# Designing an antibody Fv against a putative redox-active protein

Our target was a bacterial putative redox-active protein (C_GCAxxG_C_C).

Target sequence: MNERIKKAVENYTSGYNCAQSILCAYSSTIGMTESEAYRLAEGFGSGMGGLQETCGAVSGMFTVLSYLNSDGTPGSKKTRGITYKKVRDSAGKFKDLYGSLICREILLNNDGIGCVKKVEDAAKILELFLADSQKDKVSPSEKAVNE

Starting Fv, numbered sequentially along each chain: VH: DVQLQESGPSLVKPSQTLSLTCSVTGDVKSIDRVSWIRKFPGNRLEYMGYVTIIGRTNYNPSLKSRISITRDTSKNQYYLDLNSVTTEDTATYYCANATLSYWGQGTLVTVSA VL: DIVLTQSPATLSVTPGNSVSLSCRASQSVGRWLHWYQQKSHESPRLLIKYASKLESGIPSRFSGSGSGTDFTLSINSVETEDFGMYFCQQSDSYPFTFGGGTKLEIK

Backbone model:
């Protein structure tokens, strides 16, 4: 288990919510302070403030992918299509494991596995995207989606 | 475990560029970013800035116009350039990991005519 | 920038006695406060992270407490290898900043 995945799991067992667990573990890689990540992610735990909507581990994963891939330039749309594709691809991998992105639906479909396992799996999915980002992109070209 | 080691000149003349290298060995995949920190005579520590493994940087505003931190991931090396130095830049320079839990040995750089 | 003020500047102690070192922040840093030891001719060594979490490999005679603006590093039964400089460092916001240090010396 690599150090970022281990950190994400340790964050959760140390009292971070699912979203904080992910974003804080990846904060050093994407150039955010852990304090900023902790604050930013706080509202997304328990399916966004306890509403049991989008899973906090999923929200954390999407936030890392967004921050990792966006060029941060107001008015620019150069990175949006790639960011959306990576978000959709990561969502697909998470759905393969849990059947849904929605906290209350995951609970209905899965017995006995708490948020720790979801945090670990979201981090494992993120590692696939980090490995691709570090490679000299040999991937097939992807169309930018201008929304 | 990861090891970091600074290298570069120990003497630099005023108005020149101070250039240092941080070489990373051991568990190099555990590095998320490399920070540069300096310690002035009199024991004052200053965080200078960082570069992440994806190339994002953040610099101490006090140095922003003079500092550049770069990397070569193929060599596991990280570089500090500090332009237009004065005698006030005399310090021991360290590189460290993201959590400042692993530090290089430090290299003393003296800026003197 | 967040200013960290350490006191006292120098603390003389006989080995075997216990000491406490203070760090005060100019604004709240929550628990994003860390403690380092630096001996002569060595690099800083992380002792305590997140105000109170002991770093792996650090003797249990070291402990940290506090949150917000007031923090304390405690050394229970000081040993001869503990003499040197101690620094606090905040990671709540950039730029990260360090305190001015406390020199722990033999009495």
């Amino acid at each position: 288990m690599n150090e970022r995945i281990k950190k994400a799991v340790e964050n959760y067992t140390s009292g971070y919510n699912c979203a904080q667990s992910i974003l804080c573990a990846y904060s050093s890689t994407i150039g955010m302070t852990e304090s900023e990540a902790y604050r930013l992610a706080e509202g997304f735990g328990s399916g966004m403030g306890g509403l049991q909507e989008t899973c906090g581990a999923v929200s954390g994963m999407f936030t890392v992918l967004s921050y990792l891939n966006s060029d941060g330039t107001p008015g620019s749309k150069k990175t949006r299509g790639i960011t959306y594709k990576k978000v959709r691809d990561s969502a697909g991998k998470f759905k393969d494991l849990y059947g849904s992105l929605i906290c209350r639906e995951i609970l209905l479909n899965n017995d006995g596995i708490g948020c720790v396992k979801k945090v670990e799996d979201a981090a494992k999915i993120l590692e696939l995207f980090l490995a691709d980002s570090q490679k000299d992109k040999v991937s097939p070209s992807e169309k930018a989606v201008n929304e | 475990d990861v090891q970091l080691q600074e290298s570069g000149p120990s003497l630099v003349k005023p108005s020149q560029t101070l250039s240092l290298t941080c070489s990373v060995t051991g568990d190099v995949k555990s590095i998320d970013r490399v920070s540069w920190i300096r310690k002035f005579p009199g024991n004052r520590l200053e965080y200078m800035g960082y570069v992440t493994i994806i190339g994002r940087t953040n610099y101490n505003p006090s140095l922003k116009s003079r500092i550049s931190i770069t990397r070569d991931t193929s060599k596991n090396q990280y570089y500090l350039d500090l332009n237009s130095v004065t005698t006030e830049d005399t310090a021991t320079y360290y590189c460290a990991n993201a959590t400042l839990s692993y530090w290089g040995q430090g290299t003393l750089v003296t800026v003197s005519a | 920038d967040i200013v960290l003020t350490q006191s006292p500047a120098t603390l003389s102690v006989t080995p075997g006695n216990s000491v406490s070192l203070s760090c005060r922040a100019s604004q709240s840093v929550g628990r994003w406060l860390h403690w380092y030891q630096q001996k002569s001719h060595e690099s800083p060594r992380l002792l305590i992270k997140y105000a109170s979490k002991l770093e792996s490999g650090i003797p249990s005679r070291f402990s940290g407490s506090g949150s917000g603006t007031d923090f304390t590093l405690s050394i229970n039964s000081v040993e001869t290898e503990d003499f040197g400089m101690y620094f606090c460092q905040q990671s709540d916001s950039y730029p990260f900043t360090f305190g001015g240090g406390t020199k722990l010396e033999i009495k």

Every structure and outcome here came from computational prediction, and none was measured in a lab.

## VH Y50F

We began with VH Y50F. The tyrosine lay against target G31 and hydrogen-bonded to its backbone. With this change, the modelled complex seemed more tightly bound.

Phenylalanine kept the packing without the hydrogen bond, and VH R56 lost a bond to the backbone of target L68. Those losses did not explain a gain, though perhaps burying the hydroxyl had cost more than its bond repaid. This design became the parent sequence.

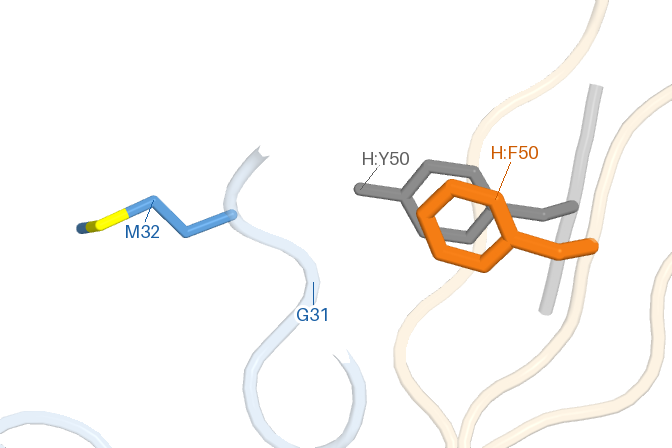
VH Y50F near target G31 and M32, with the old side chain in gray, the new one in orange and target residues in blue. Dashes in these pictures mark polar contacts in a single prediction; the discussion ignores those that don't recur across predictions.

## VH I53L

Next came VH I53L, at an isoleucine that touched target T29 and L130. Under this change, the interface was predicted to become weaker.

Leucine still reached T29 but traded L130 for target Q134. Moving one branch apparently spoiled the fit against a hydrophobic partner, so isoleucine stayed.

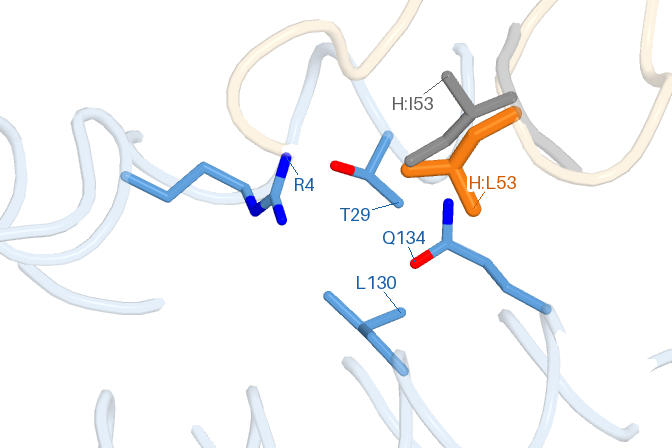
VH I53L with target R4, T29, L130 and Q134.

## VL D92E

VL D92E lengthened an aspartate that hydrogen-bonded to target S35. In this binder, the change did not appreciably alter predicted binding.

Glutamate kept that bond and added a salt bridge to target R39. Why no gain? Possibly the cost of desolvating and ordering a longer side chain offset the attraction. The parent sequence stood.

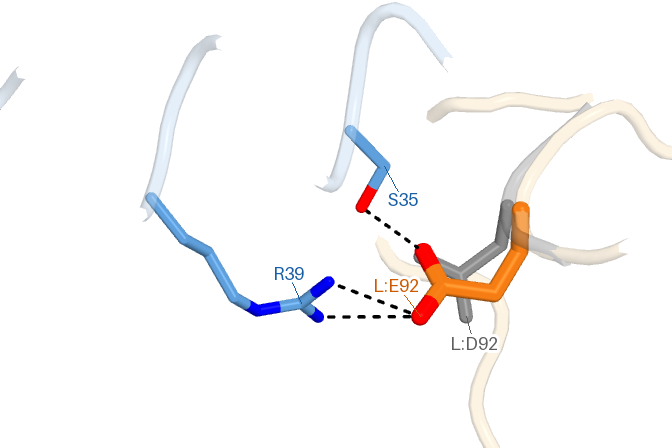
VL D92E beside target S35 and R39.

## VH R33L

VH R33L replaced an arginine that rested against target S28. The change was computed to be about neutral for binding.

Leucine also rested on S28, and the VL D92 backbone gained a hydrogen bond to target T33. Meanwhile, VH R56 lost its bond to the target Y67 backbone, VL Y50 its bond to target K7, and VL W32 its contact with target Y38. These shifts may have cancelled out, and leucine was not kept.

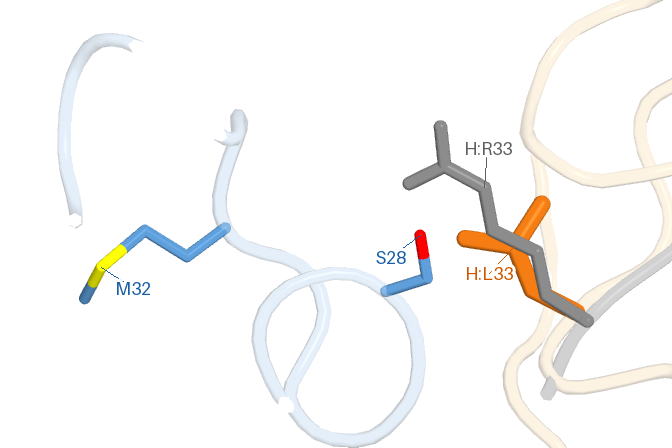
VH R33L near target S28 and M32.

## VH I54T

Then came VH I54T, where isoleucine leaned on target L68. This variant showed a large loss of predicted affinity.

Threonine still touched L68. VH D32 gained a hydrogen bond to target S28, while VH T52 and R56 lost theirs to the backbones of target T29 and Y67. A smaller, polar side chain probably made a poor partner for leucine, even while remaining in contact. Isoleucine stayed.

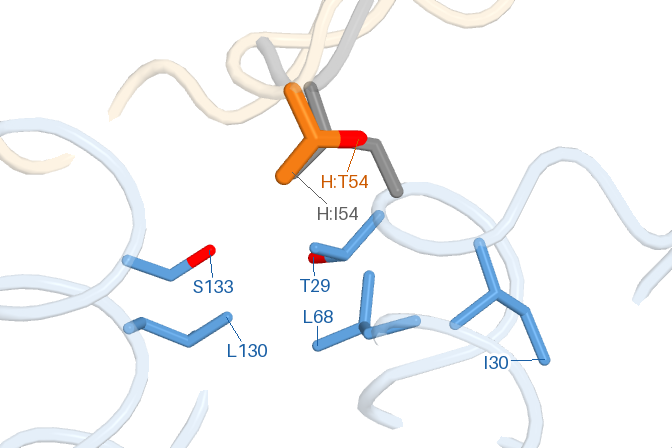
VH I54T among target T29, I30, L68, L130 and S133.

## VL F96L

VL F96L altered a phenylalanine that only grazed target T33. With leucine there, the modelled complex seemed far more loosely bound.

Leucine made no lasting target contact, but so small a difference hardly explained the result. The ring may have braced nearby loops or the junction of VH and VL. The change was dropped.

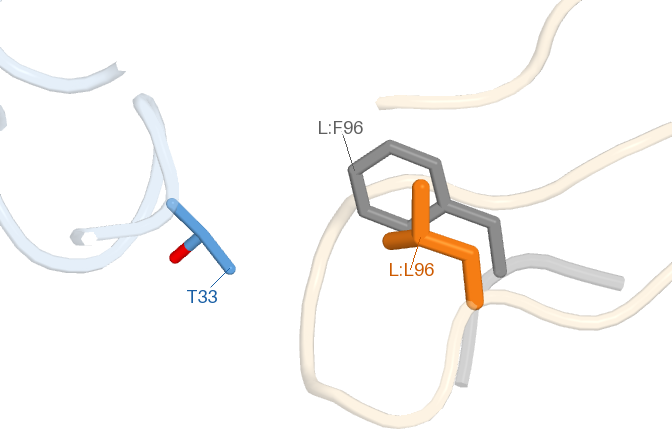
VL F96L beside target T33.

## VH D27E

VH D27E concerned an aspartate close to another negative residue, target E3. Under this change, the interface was expected to become neither stronger nor weaker.

Glutamate left the same charge near E3, so any repulsion presumably persisted. The parent sequence was retained.

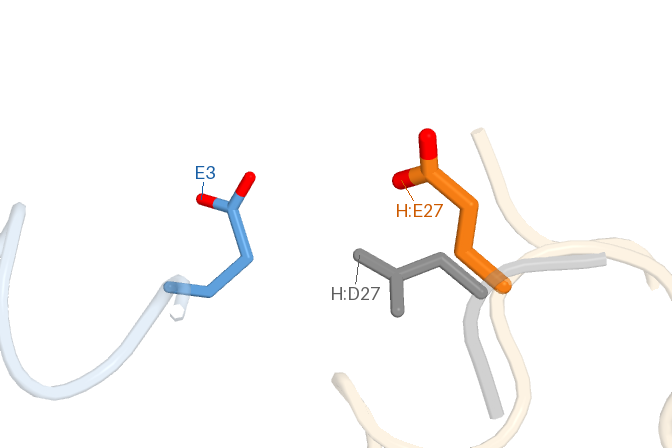
VH D27E near target E3.

## VH R56F

In the parent sequence, VH R56 hydrogen-bonded to the backbone of target Y67. In this binder, VH R56F reduced predicted binding.

The ring settled against target I30 and Y67 but could not donate a hydrogen bond. Since that bond had also vanished with VH R33L at no net cost, arginine's charge or reach may have mattered too. Arginine stayed.

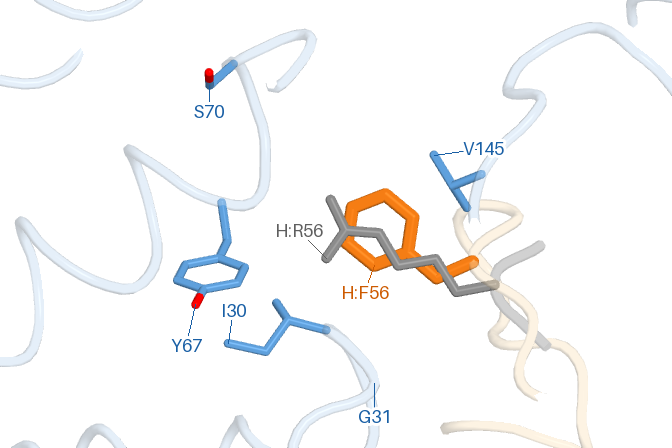
VH R56F with target I30, G31, Y67, S70 and V145.

## VH R33Q

VH R33Q brought us back to the arginine lying against target S28. The change was predicted to help binding.

Glutamine kept that packing and hydrogen-bonded to the S28 backbone. Next door, VH D32 gained bonds to target S28 and the target T29 backbone, while VH T52 lost its bond to that backbone. Leucine had removed the same charge without benefit, so the new polar network was the likelier cause. The parent sequence now carried VH Y50F + VH R33Q.

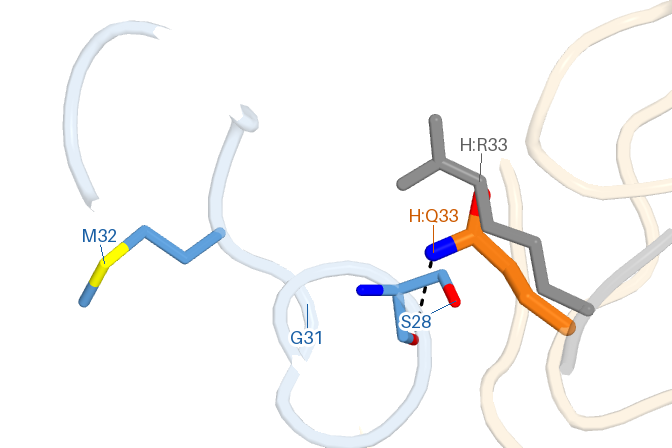
VH R33Q near target S28, G31 and M32.

## VL Y94R

VL Y94R exchanged a tyrosine that sat against target T33. This variant's predicted affinity was on a par with that of the parent sequence.

Arginine kept the contact and bonded to the target G31 backbone, while VL F96 closed in on T33. Restraining a flexible, charged side chain may have used up the benefit. The change was not carried forward.

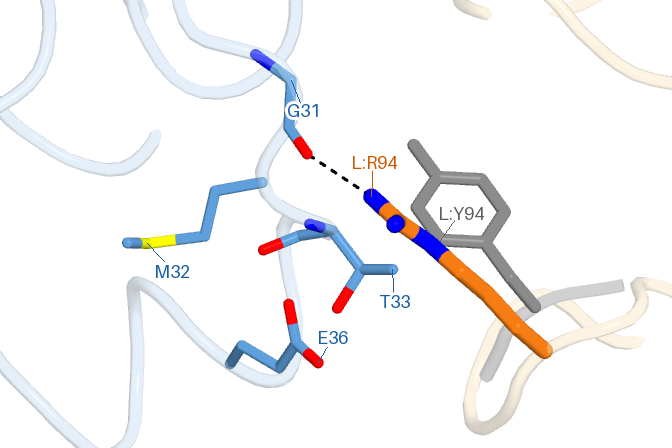
VL Y94R with target G31, M32, T33 and E36.

## VL F96E

VL F96E revisited the phenylalanine that brushed target T33. With glutamate there, the modelled complex seemed more loosely bound.

Glutamate found no stable target partner. VH D32 lost its bonds to target S28 and the T29 backbone, and VH I53 left target Q134, although VH T52 regained its bond to the T29 backbone. Together with the leucine result, this suggested a structural role for the ring, which stayed.

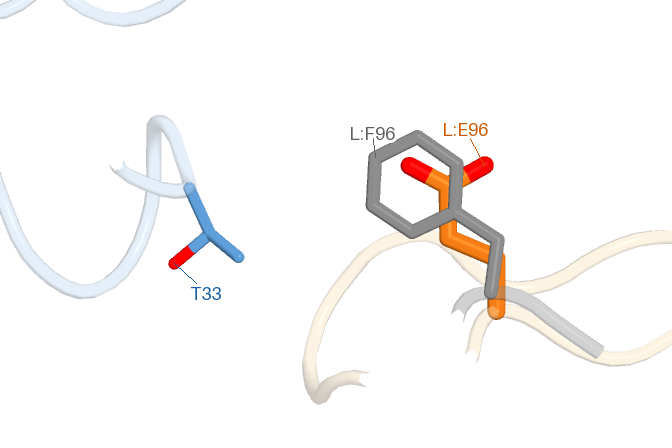
VL F96E beside target T33.

## VL W32T

VL W32T replaced a tryptophan that lay across target E34, S35 and Y38 and hydrogen-bonded to S35. Under this change, the interface was predicted to weaken.

Threonine held none of those contacts, and the Fv shifted on the target. VL Y50 lost target K7 and E34, and VH I53 lost target Q134. New contacts from VH T52, VH I54 and VL D92 apparently could not replace the broad indole surface. Tryptophan was retained.

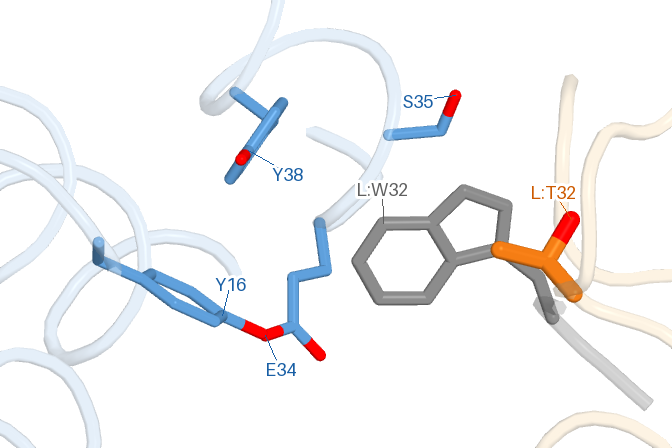
VL W32T among target Y16, E34, S35 and Y38.

## VL S93G

VL S93G removed the side chain of a serine in marginal contact with target T33. The change was essentially neutral for computed binding.

Glycine touched T33 just as lightly, suggesting that the hydroxyl had contributed little. The parent sequence stood.

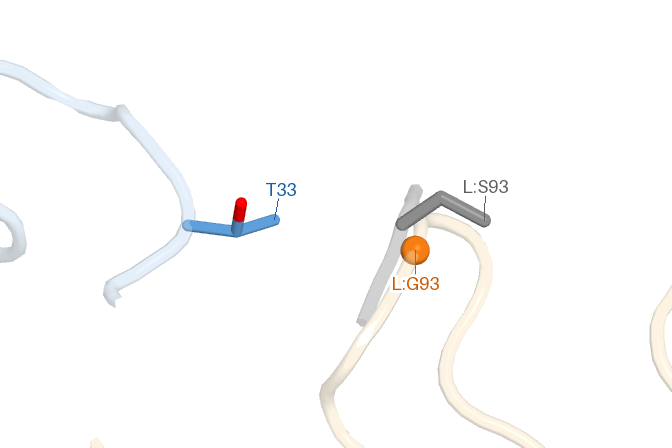
VL S93G near target T33.

## VH Y59R

VH Y59R altered a tyrosine with no persistent target contact. This variant had about the same predicted affinity as the parent sequence.

Arginine reached target E147 and formed a salt bridge. That residue ended the target sequence, where mobility and water could make an ion pair worth little. The change was set aside.

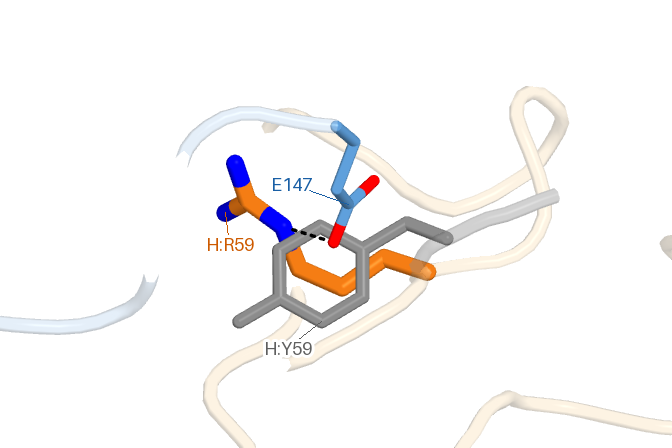
VH Y59R beside target E147.

## VH S30G

VH S30G trimmed a serine that just skimmed target R4. With glycine there, the modelled complex seemed about as tightly bound.

The contact remained faint, so this side chain probably carried little of the interface. The parent sequence was kept.

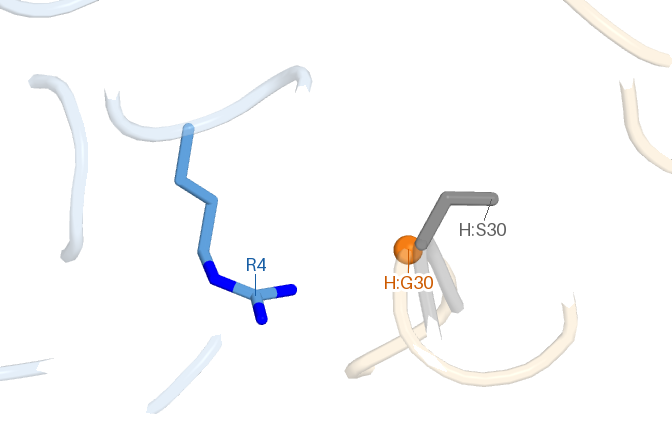
VH S30G near target R4.

## VH Y50F + VH R33Q

The best design overall combined VH Y50F + VH R33Q. Its predicted binding was far better than that of the starting Fv, although confidence in the modelled interface was moderate.

Final sequence: VH: DVQLQESGPSLVKPSQTLSLTCSVTGDVKSIDQVSWIRKFPGNRLEYMGFVTIIGRTNYNPSLKSRISITRDTSKNQYYLDLNSVTTEDTATYYCANATLSYWGQGTLVTVSA VL: DIVLTQSPATLSVTPGNSVSLSCRASQSVGRWLHWYQQKSHESPRLLIKYASKLESGIPSRFSGSGSGTDFTLSINSVETEDFGMYFCQQSDSYPFTFGGGTKLEIK

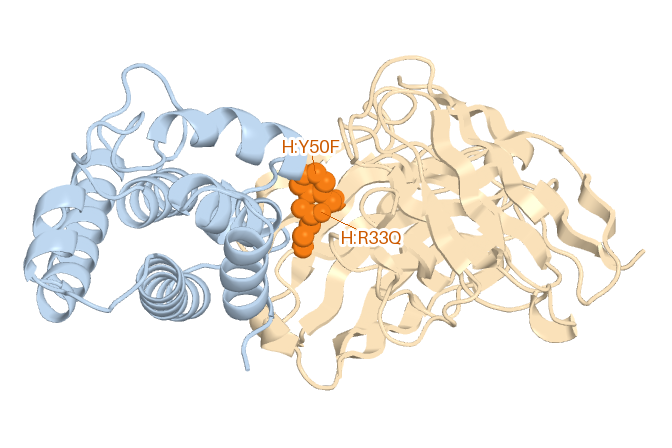
The whole final complex, with the target in pale blue, the binder in pale orange and the side chains of VH Y50F + VH R33Q as orange spheres.

So what did this target want? The predictions favored hydrogen-bonding partners around target S28 and T29: glutamine at VH 33, alongside VH D32, which also formed a salt bridge with target R4. Nearby, they favored well-fitted nonpolar side chains, with VH F50 on target G31, VH I53 on target L130 and Q134, and VH I54 on target L68. At VH 56, they preferred arginine to phenylalanine.

On VL, they favored the large rings of W32, spanning target E34, S35 and Y38, and F96, probably a support. VL Y50, D92 and Y94 completed the contacts with target K7 and T33 through S35.

Extra salt bridges to target R39 or E147 brought no clear predicted gain. The changes to avoid, by these predictions, were moving the branch at VH 53, putting a small polar residue at VH 54, and giving up the rings at VL 32 and VL 96.